Student: Our target is the cellobiose-specific IIA component of the PTS system from Malacoplasma iowae, part of a bacterial sugar-uptake pathway. Its sequence is: MSFTYEKLAEVAFQIITFTGEAKSFAMLAIYAAKDKKFEEAKENIKKANENINKASEQHFDLIQKEASGETINVPLILMHAEDQLLSTQTLILMAEEMIDLHKKLAEK
The starting binder, a nanobody numbered straight along its chain, is: EVQLVESGGGLVQAGGSLRLSCAASGSIFSSVLEGWYRQAPGKQRVVVASIESDESKWYSNSVKGRFTISRDNAKNTVYLQMNSLKPEDTAVYYCWLENGIGLVYWGQGTQVTVSS
How does it sit?

Tutor: It lies across target helices, centred on the target's F13. Binder L33 in CDR1 packs on F13, I16 and I77. In CDR2, S50 packs on F13, and W58 covers E6, A9, E10 and F13. In CDR3, W96 packs on F13 and T17, E98 hydrogen-bonds to H80, L103 packs on K23, and V104 on G20. Framework Y37 and W106 both reach T17. No assay was run: these structures, and every effect on binding we discuss, come from a model.

Student: First mutant: W58->K and G100->Q. W58 also hydrogen-bonds to the backbone of the target's E6, while G100 only grazes H80. What happens?

Tutor: Predicted affinity falls sharply, and the starting design stays the best. The model can't settle on a docked position, so there are no new contacts to read. Lysine might seem suited to the acidic E6 and E10, but it gives up a broad aromatic surface, which is a likely part of the loss. G100->Q could contribute too.

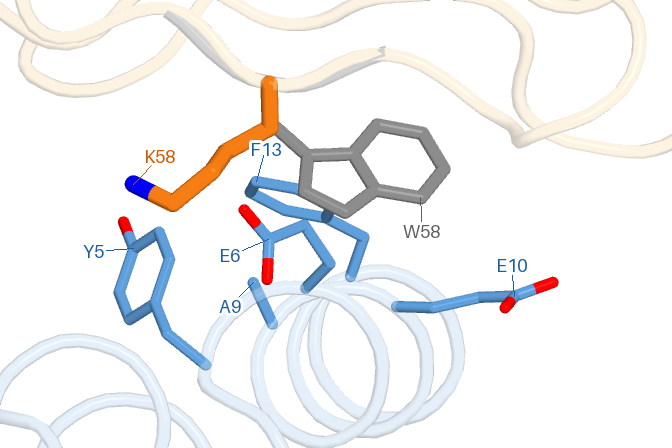
W58->K laid onto the earlier design's pose, near target Y5, E6, A9, E10 and F13, with the old side chain gray, the new one orange and the target blue. Throughout, dashed lines are the polar contacts of just the one model drawn; the discussion ignores those that don't recur across predictions.

Student: Next, three CDR3 changes: E98->Q, G100->T and G102->R. E98 packs on the target's I16 and H80 and hydrogen-bonds to H80; the backbone of G102 hydrogen-bonds to Q84.

Tutor: This mutant is far less likely to bind, by the model, so nothing is carried forward. Again no dependable pose emerges. One possible reason is that R102 puts a long side chain where glycine has none, but the three changes can't be separated.

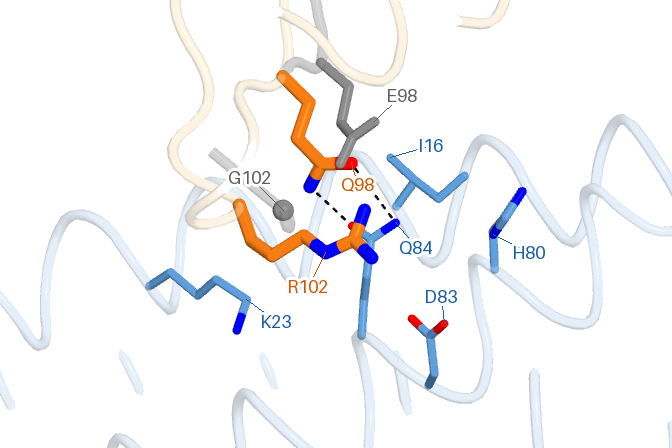
E98->Q and G102->R beside target I16, K23, H80, D83 and Q84.

Student: What about a small residue there: G102->S, together with E52->S? E52 only brushes the target's Y5 and I77.

Tutor: Computed binding goes down just as heavily, and the best design so far is unchanged. The pose is lost once more. Serine is small, so if G102 is the cause, even a modest side chain may be too much. E52->S remains a suspect for now.

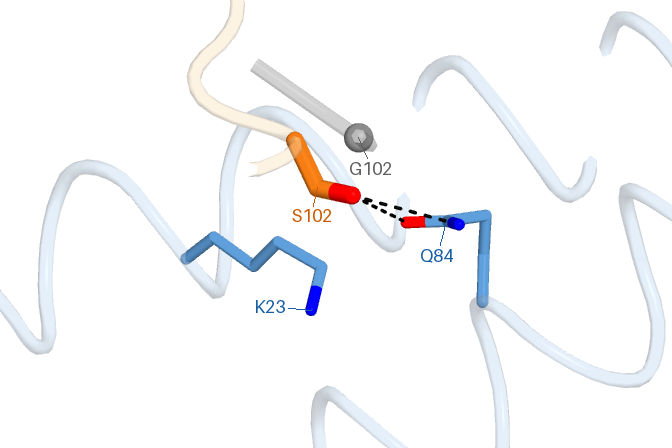
G102->S beside target K23 and Q84.

Student: Now W58->F, E98->Y and I101->L. W58 and E98 have the contacts we described, and I101 lightly touches the target's K23 and Q84.

Tutor: Predicted affinity barely moves, so these changes are not kept. F58 still packs on E6, A9, E10 and F13 but loses the hydrogen bond to E6. Y98 keeps its contacts with I16 and H80, and the backbone of L101 gains a hydrogen bond to K23. Perhaps aromatic packing at 58 matters more than that lost bond, though the other changes could be masking a cost.

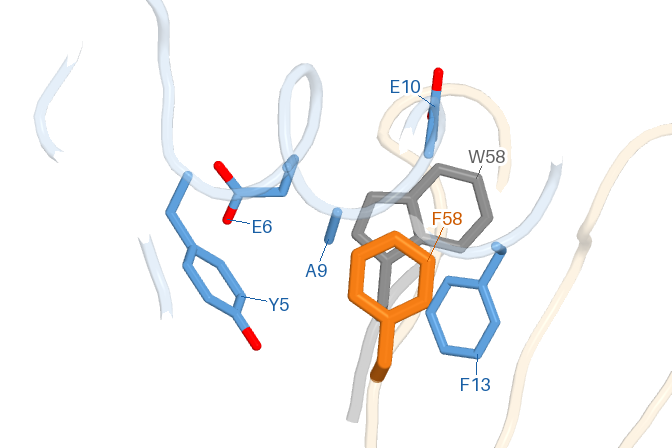
W58->F against target Y5, E6, A9, E10 and F13.

Student: Next, L33->E with W96->F. L33 sits on the target's F13, I16 and I77, and W96 on F13 and T17.

Tutor: The mutant is predicted to bind more weakly, and the best design so far stands. E33 still packs on F13 and I77, but F96 has no lasting contact. A negative charge suits a greasy patch poorly, which may explain part of the drop; the smaller ring at 96 may explain the rest.

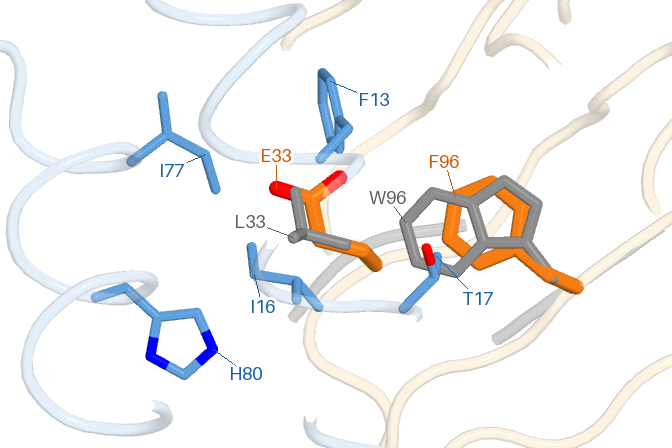
L33->E and W96->F near target F13, I16, T17, I77 and H80.

Student: W58->F comes back, this time with L103->F. L103 packs only on the target's K23.

Tutor: Predicted affinity rises, and both changes are carried forward. F103 now covers K23, S24 and M27, while F58 packs on Y5, E6, A9 and F13. The larger aromatic ring at 103 probably helps by covering more of the helix, but this mutant doesn't isolate it from W58->F.

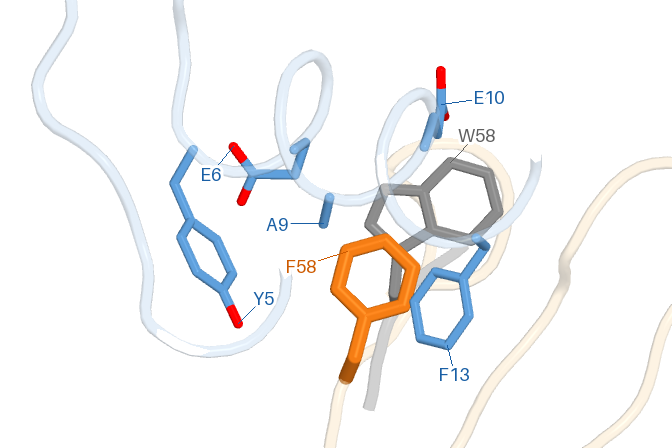
W58->F against target Y5, E6, A9, E10 and F13.

Student: On that new best, try V32->L, N99->D and I101->L. V32 and N99 have no steady contact, and I101 still only grazes the target's K23 and Q84.

Tutor: The trio is predicted to be harmless, but no improvement, so it is dropped. L32 just touches H80, D99 reaches nothing, and L101 repeats the light touch of I101. With so little altered at the interface, a flat result is unsurprising.

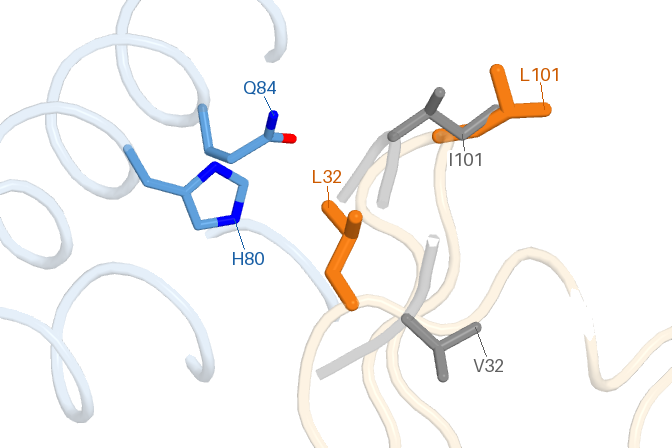
V32->L and I101->L near target H80 and Q84.

Student: Now S50->A, F58->K and G102->R. S50 packs on the target's F13, F58 on Y5, E6, A9 and F13, and G102 lies lightly against T19, G20, K23 and Q84.

Tutor: Computed binding drops steeply, and the best design so far stays put. The model finds no reliable pose. Lysine at 58 again replaces an aromatic ring, and arginine again replaces glycine at 102. Either could be responsible, and S50->A can't be cleared.

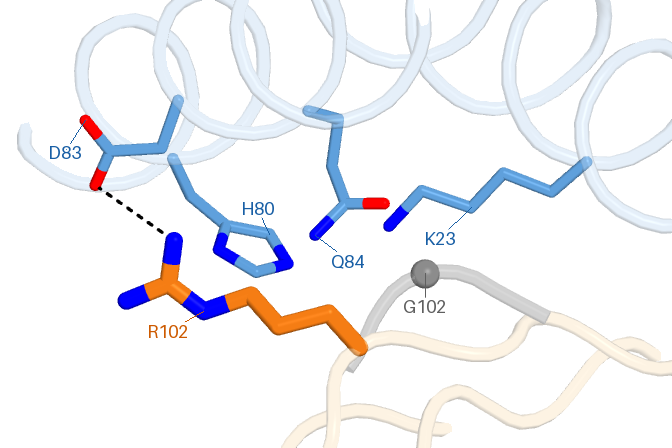
G102->R beside target K23, H80, D83 and Q84.

Student: What if S50->K, F58->I and F103->R go in together? F103 is the residue packing on the target's K23, S24 and M27.

Tutor: The model predicts a severe loss, so all three are discarded. No trustworthy docking remains. R103 gives up the aromatic ring and brings a positive charge towards K23, a plausible handicap. Isoleucine at 58 is greasy but not aromatic, so it may hurt as well.

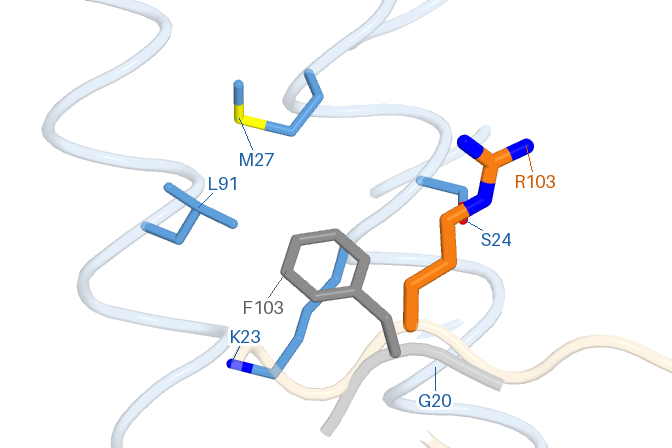
F103->R laid onto the earlier design's pose, near target G20, K23, S24, M27 and L91.

Student: Back to CDR1, with V32->N and L33->F, plus I101->L in CDR3. In the current best, L33 packs only on the target's F13.

Tutor: This one is predicted to bind more tightly, and all three changes are kept. F33 packs on both F13 and I77, N32 lightly touches H80, and L101 contacts what I101 did. The bigger greasy surface at 33 is the likeliest reason, though it wasn't tested alone.

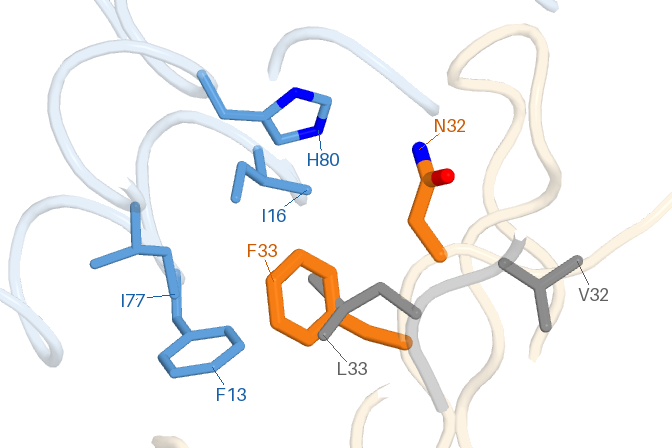
V32->N and L33->F near target F13, I16, I77 and H80.

Student: Next: E55->G, E98->N and V104->N. E55 touches nothing steadily. E98 still has its hydrogen bond to the target's H80, and V104 packs on I16 and G20.

Tutor: Predicted affinity climbs again, making this the best design so far. N98 gives up the bond to H80 and only skims I16. N104, however, hydrogen-bonds to the backbone of T17 and to E21 while still packing on G20. F33 also gains I16 and H80. A polar side chain at 104 may suit these polar partners, but the gain belongs to the set.

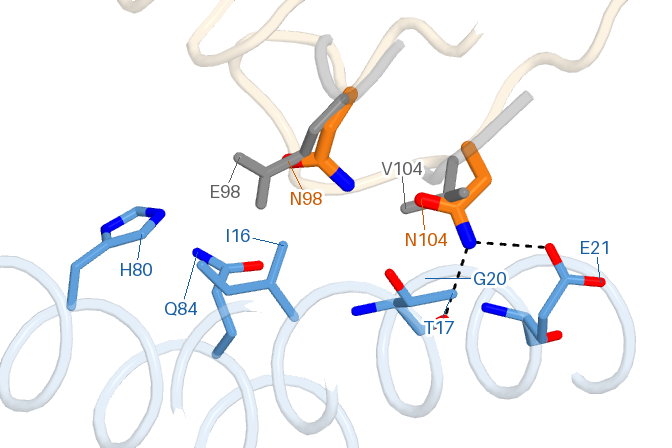
E98->N and V104->N near target I16, T17, G20, E21, H80 and Q84.

Student: Would tryptophan work again at 58? This mutant has F58->W and G102->R. F58 now packs on the target's E6, A9, E10 and F13.

Tutor: It is predicted to be very harmful, so neither change stays. Here a pose does survive: W58 loses E6 but keeps A9, E10 and F13, and R102 packs on K23 and Q84. So extra contact isn't always a gain. Arginine beside the positively charged K23 may be unfavourable, although F58->W could share the blame.

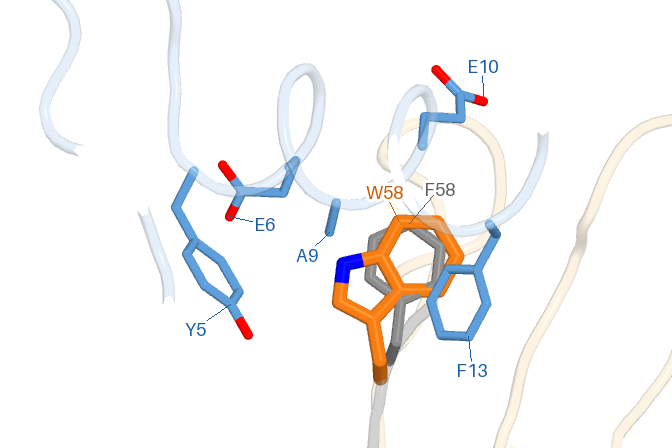
F58->W against target Y5, E6, A9, E10 and F13.

Student: Now F33->R, L101->G and N104->H. F33 packs on the target's F13, I16, I77 and H80, the backbone of L101 hydrogen-bonds to K23, and N104 has its bonds to T17 and E21.

Tutor: By the model, binding becomes far less likely, and the best design so far holds. The pose falls apart. Putting a positive charge in the greasy pocket around F33 is a reasonable suspect, but all three positions were in contact.

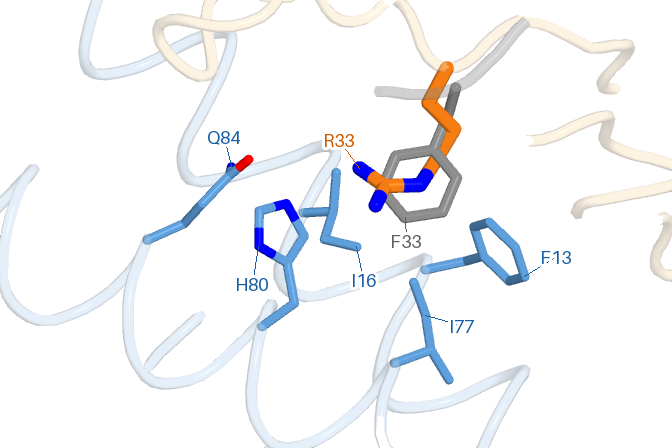
F33->R near target F13, I16, I77, H80 and Q84.

Student: And S31->V with K57->I? Neither original residue has a steady contact with the target.

Tutor: Computed binding is essentially level, and the changes aren't adopted. V31 and I57 don't reach the target either, which fits the lack of effect.

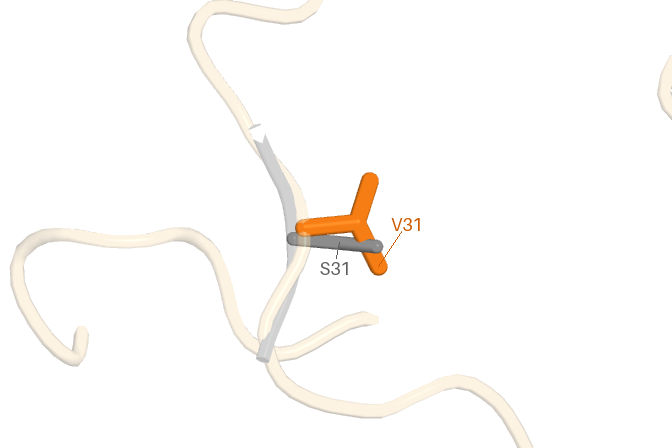
S31->V, with no target residue close enough to be drawn.

Student: Two aromatic positions next: F58->Y and F103->L. What do they do to the packing on the target?

Tutor: The mutant is predicted to bind more weakly, so both phenylalanines remain. Y58 keeps A9 and F13 but loses E6 and E10; L103 keeps K23 but loses S24 and M27. Reduced packing probably explains the fall, without telling us which change costs more.

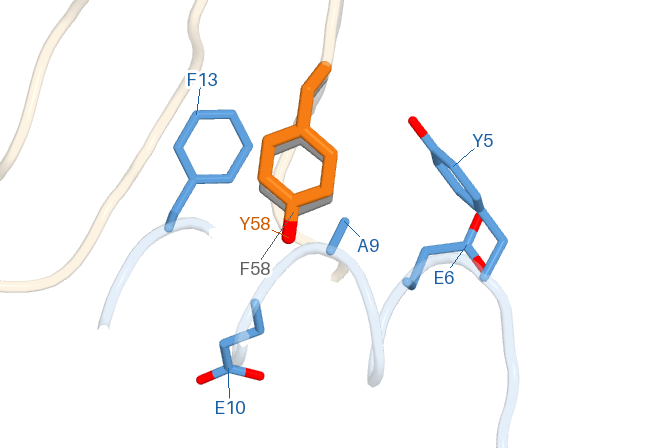
F58->Y against target Y5, E6, A9, E10 and F13.

Student: F103->L again, now with S50->D. S50 packs on the target's F13.

Tutor: Predicted affinity falls here too, and the best design so far is untouched. D50 still packs on F13, while L103 is once more left with K23 alone. Since F103->L is common to both weaker mutants, suspicion leans towards it, but S50->D may also cost something.

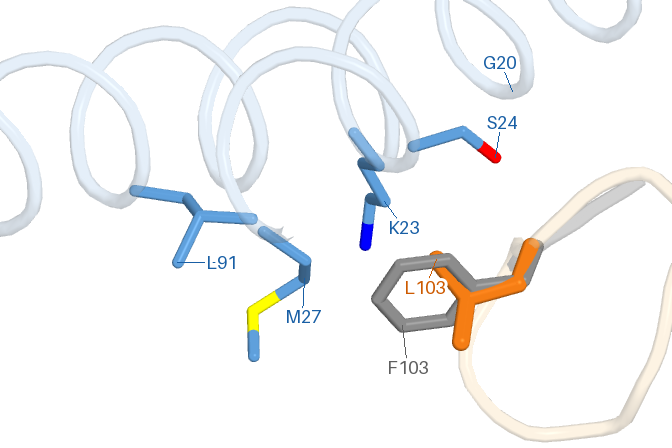
F103->L near target G20, K23, S24, M27 and L91.

Student: Next, F33->I and G102->K. F33 has its four greasy and aromatic neighbours, and G102 lightly touches the target's G20, K23 and Q84.

Tutor: The model predicts a large loss, and neither is retained. I33 packs only on H80, and K102 on Q84. Elsewhere, F58 loses E10 and N104 loses its bond to E21. Isoleucine offers less surface than phenylalanine, a likely contributor, but lysine at 102 is equally suspect.

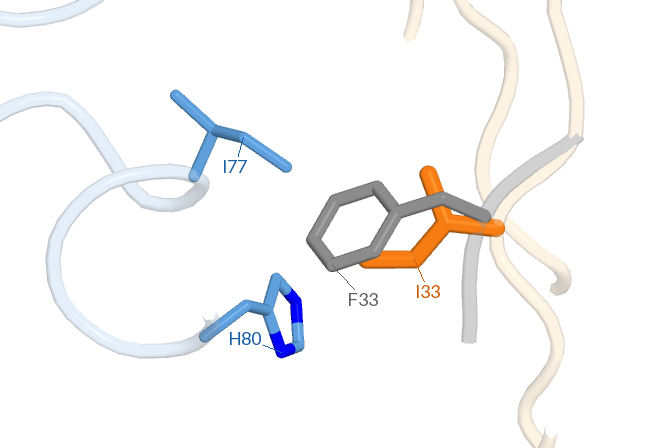
F33->I, with the old binder laid onto the new pose, near target I77 and H80.

Student: Last, E34->I, E52->S and S53->G, none of them replacing a residue in steady contact.

Tutor: Predicted affinity stays about where it was, so the previous best is kept. The new residues don't touch the target either. E52->S is harmless in this company, which makes G102->S the stronger suspect in that early failure, though the background has since changed.

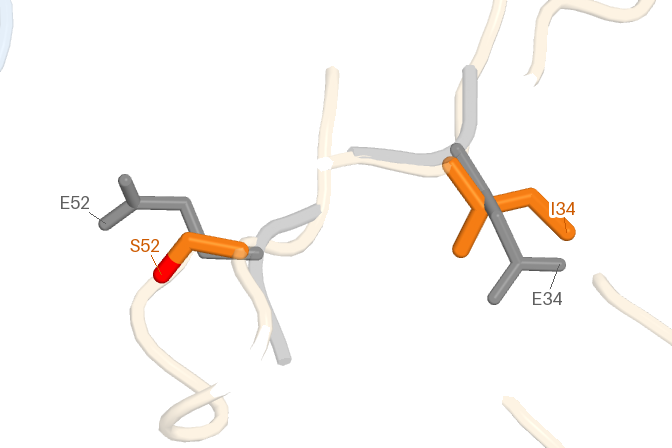
E34->I and E52->S, with no target residue close enough to be drawn.

Student: So which design finishes on top?

Tutor: The one that gained E55->G, E98->N and V104->N, on top of the earlier accepted changes. It is predicted to bind far better than the start, with moderate confidence in its interface. Its sequence is: EVQLVESGGGLVQAGGSLRLSCAASGSIFSSNFEGWYRQAPGKQRVVVASIESDGSKFYSNSVKGRFTISRDNAKNTVYLQMNSLKPEDTAVYYCWLNNGLGFNYWGQGTQVTVSS

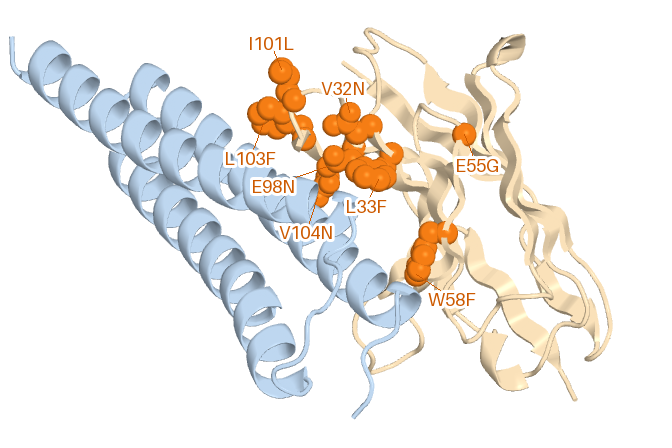
The whole final complex, with the target pale blue, the binder pale orange, and side chains that differ from the start shown as orange spheres.

Student: What does this target want from a binder?

Tutor: The predictions favour greasy, aromatic packing around the target's F13. At binder position 33, phenylalanine looks best, reaching F13, I16, I77 and H80; mutants with a charge or isoleucine there did worse. At 58, phenylalanine is the safest choice: lysine, isoleucine and tyrosine appeared only in weaker mutants, and returning to tryptophan came with a loss. At 103, phenylalanine covers K23, S24 and M27, while leucine or arginine accompanied losses. W96 is worth keeping, on thinner evidence.

Polar groups belong at the edge. N104 can bond to T17 and E21, but the bond from E98 to H80 seems dispensable, since a better design lacks it. Keep G102: serine, lysine and arginine there all came with large predicted losses. S50 is best left alone, though its replacements were never tested by themselves. Positions away from the target, such as 31, 34, 53 and 57, tolerate change but offer little gain. Most changes came in groups, so these are leanings, not proofs.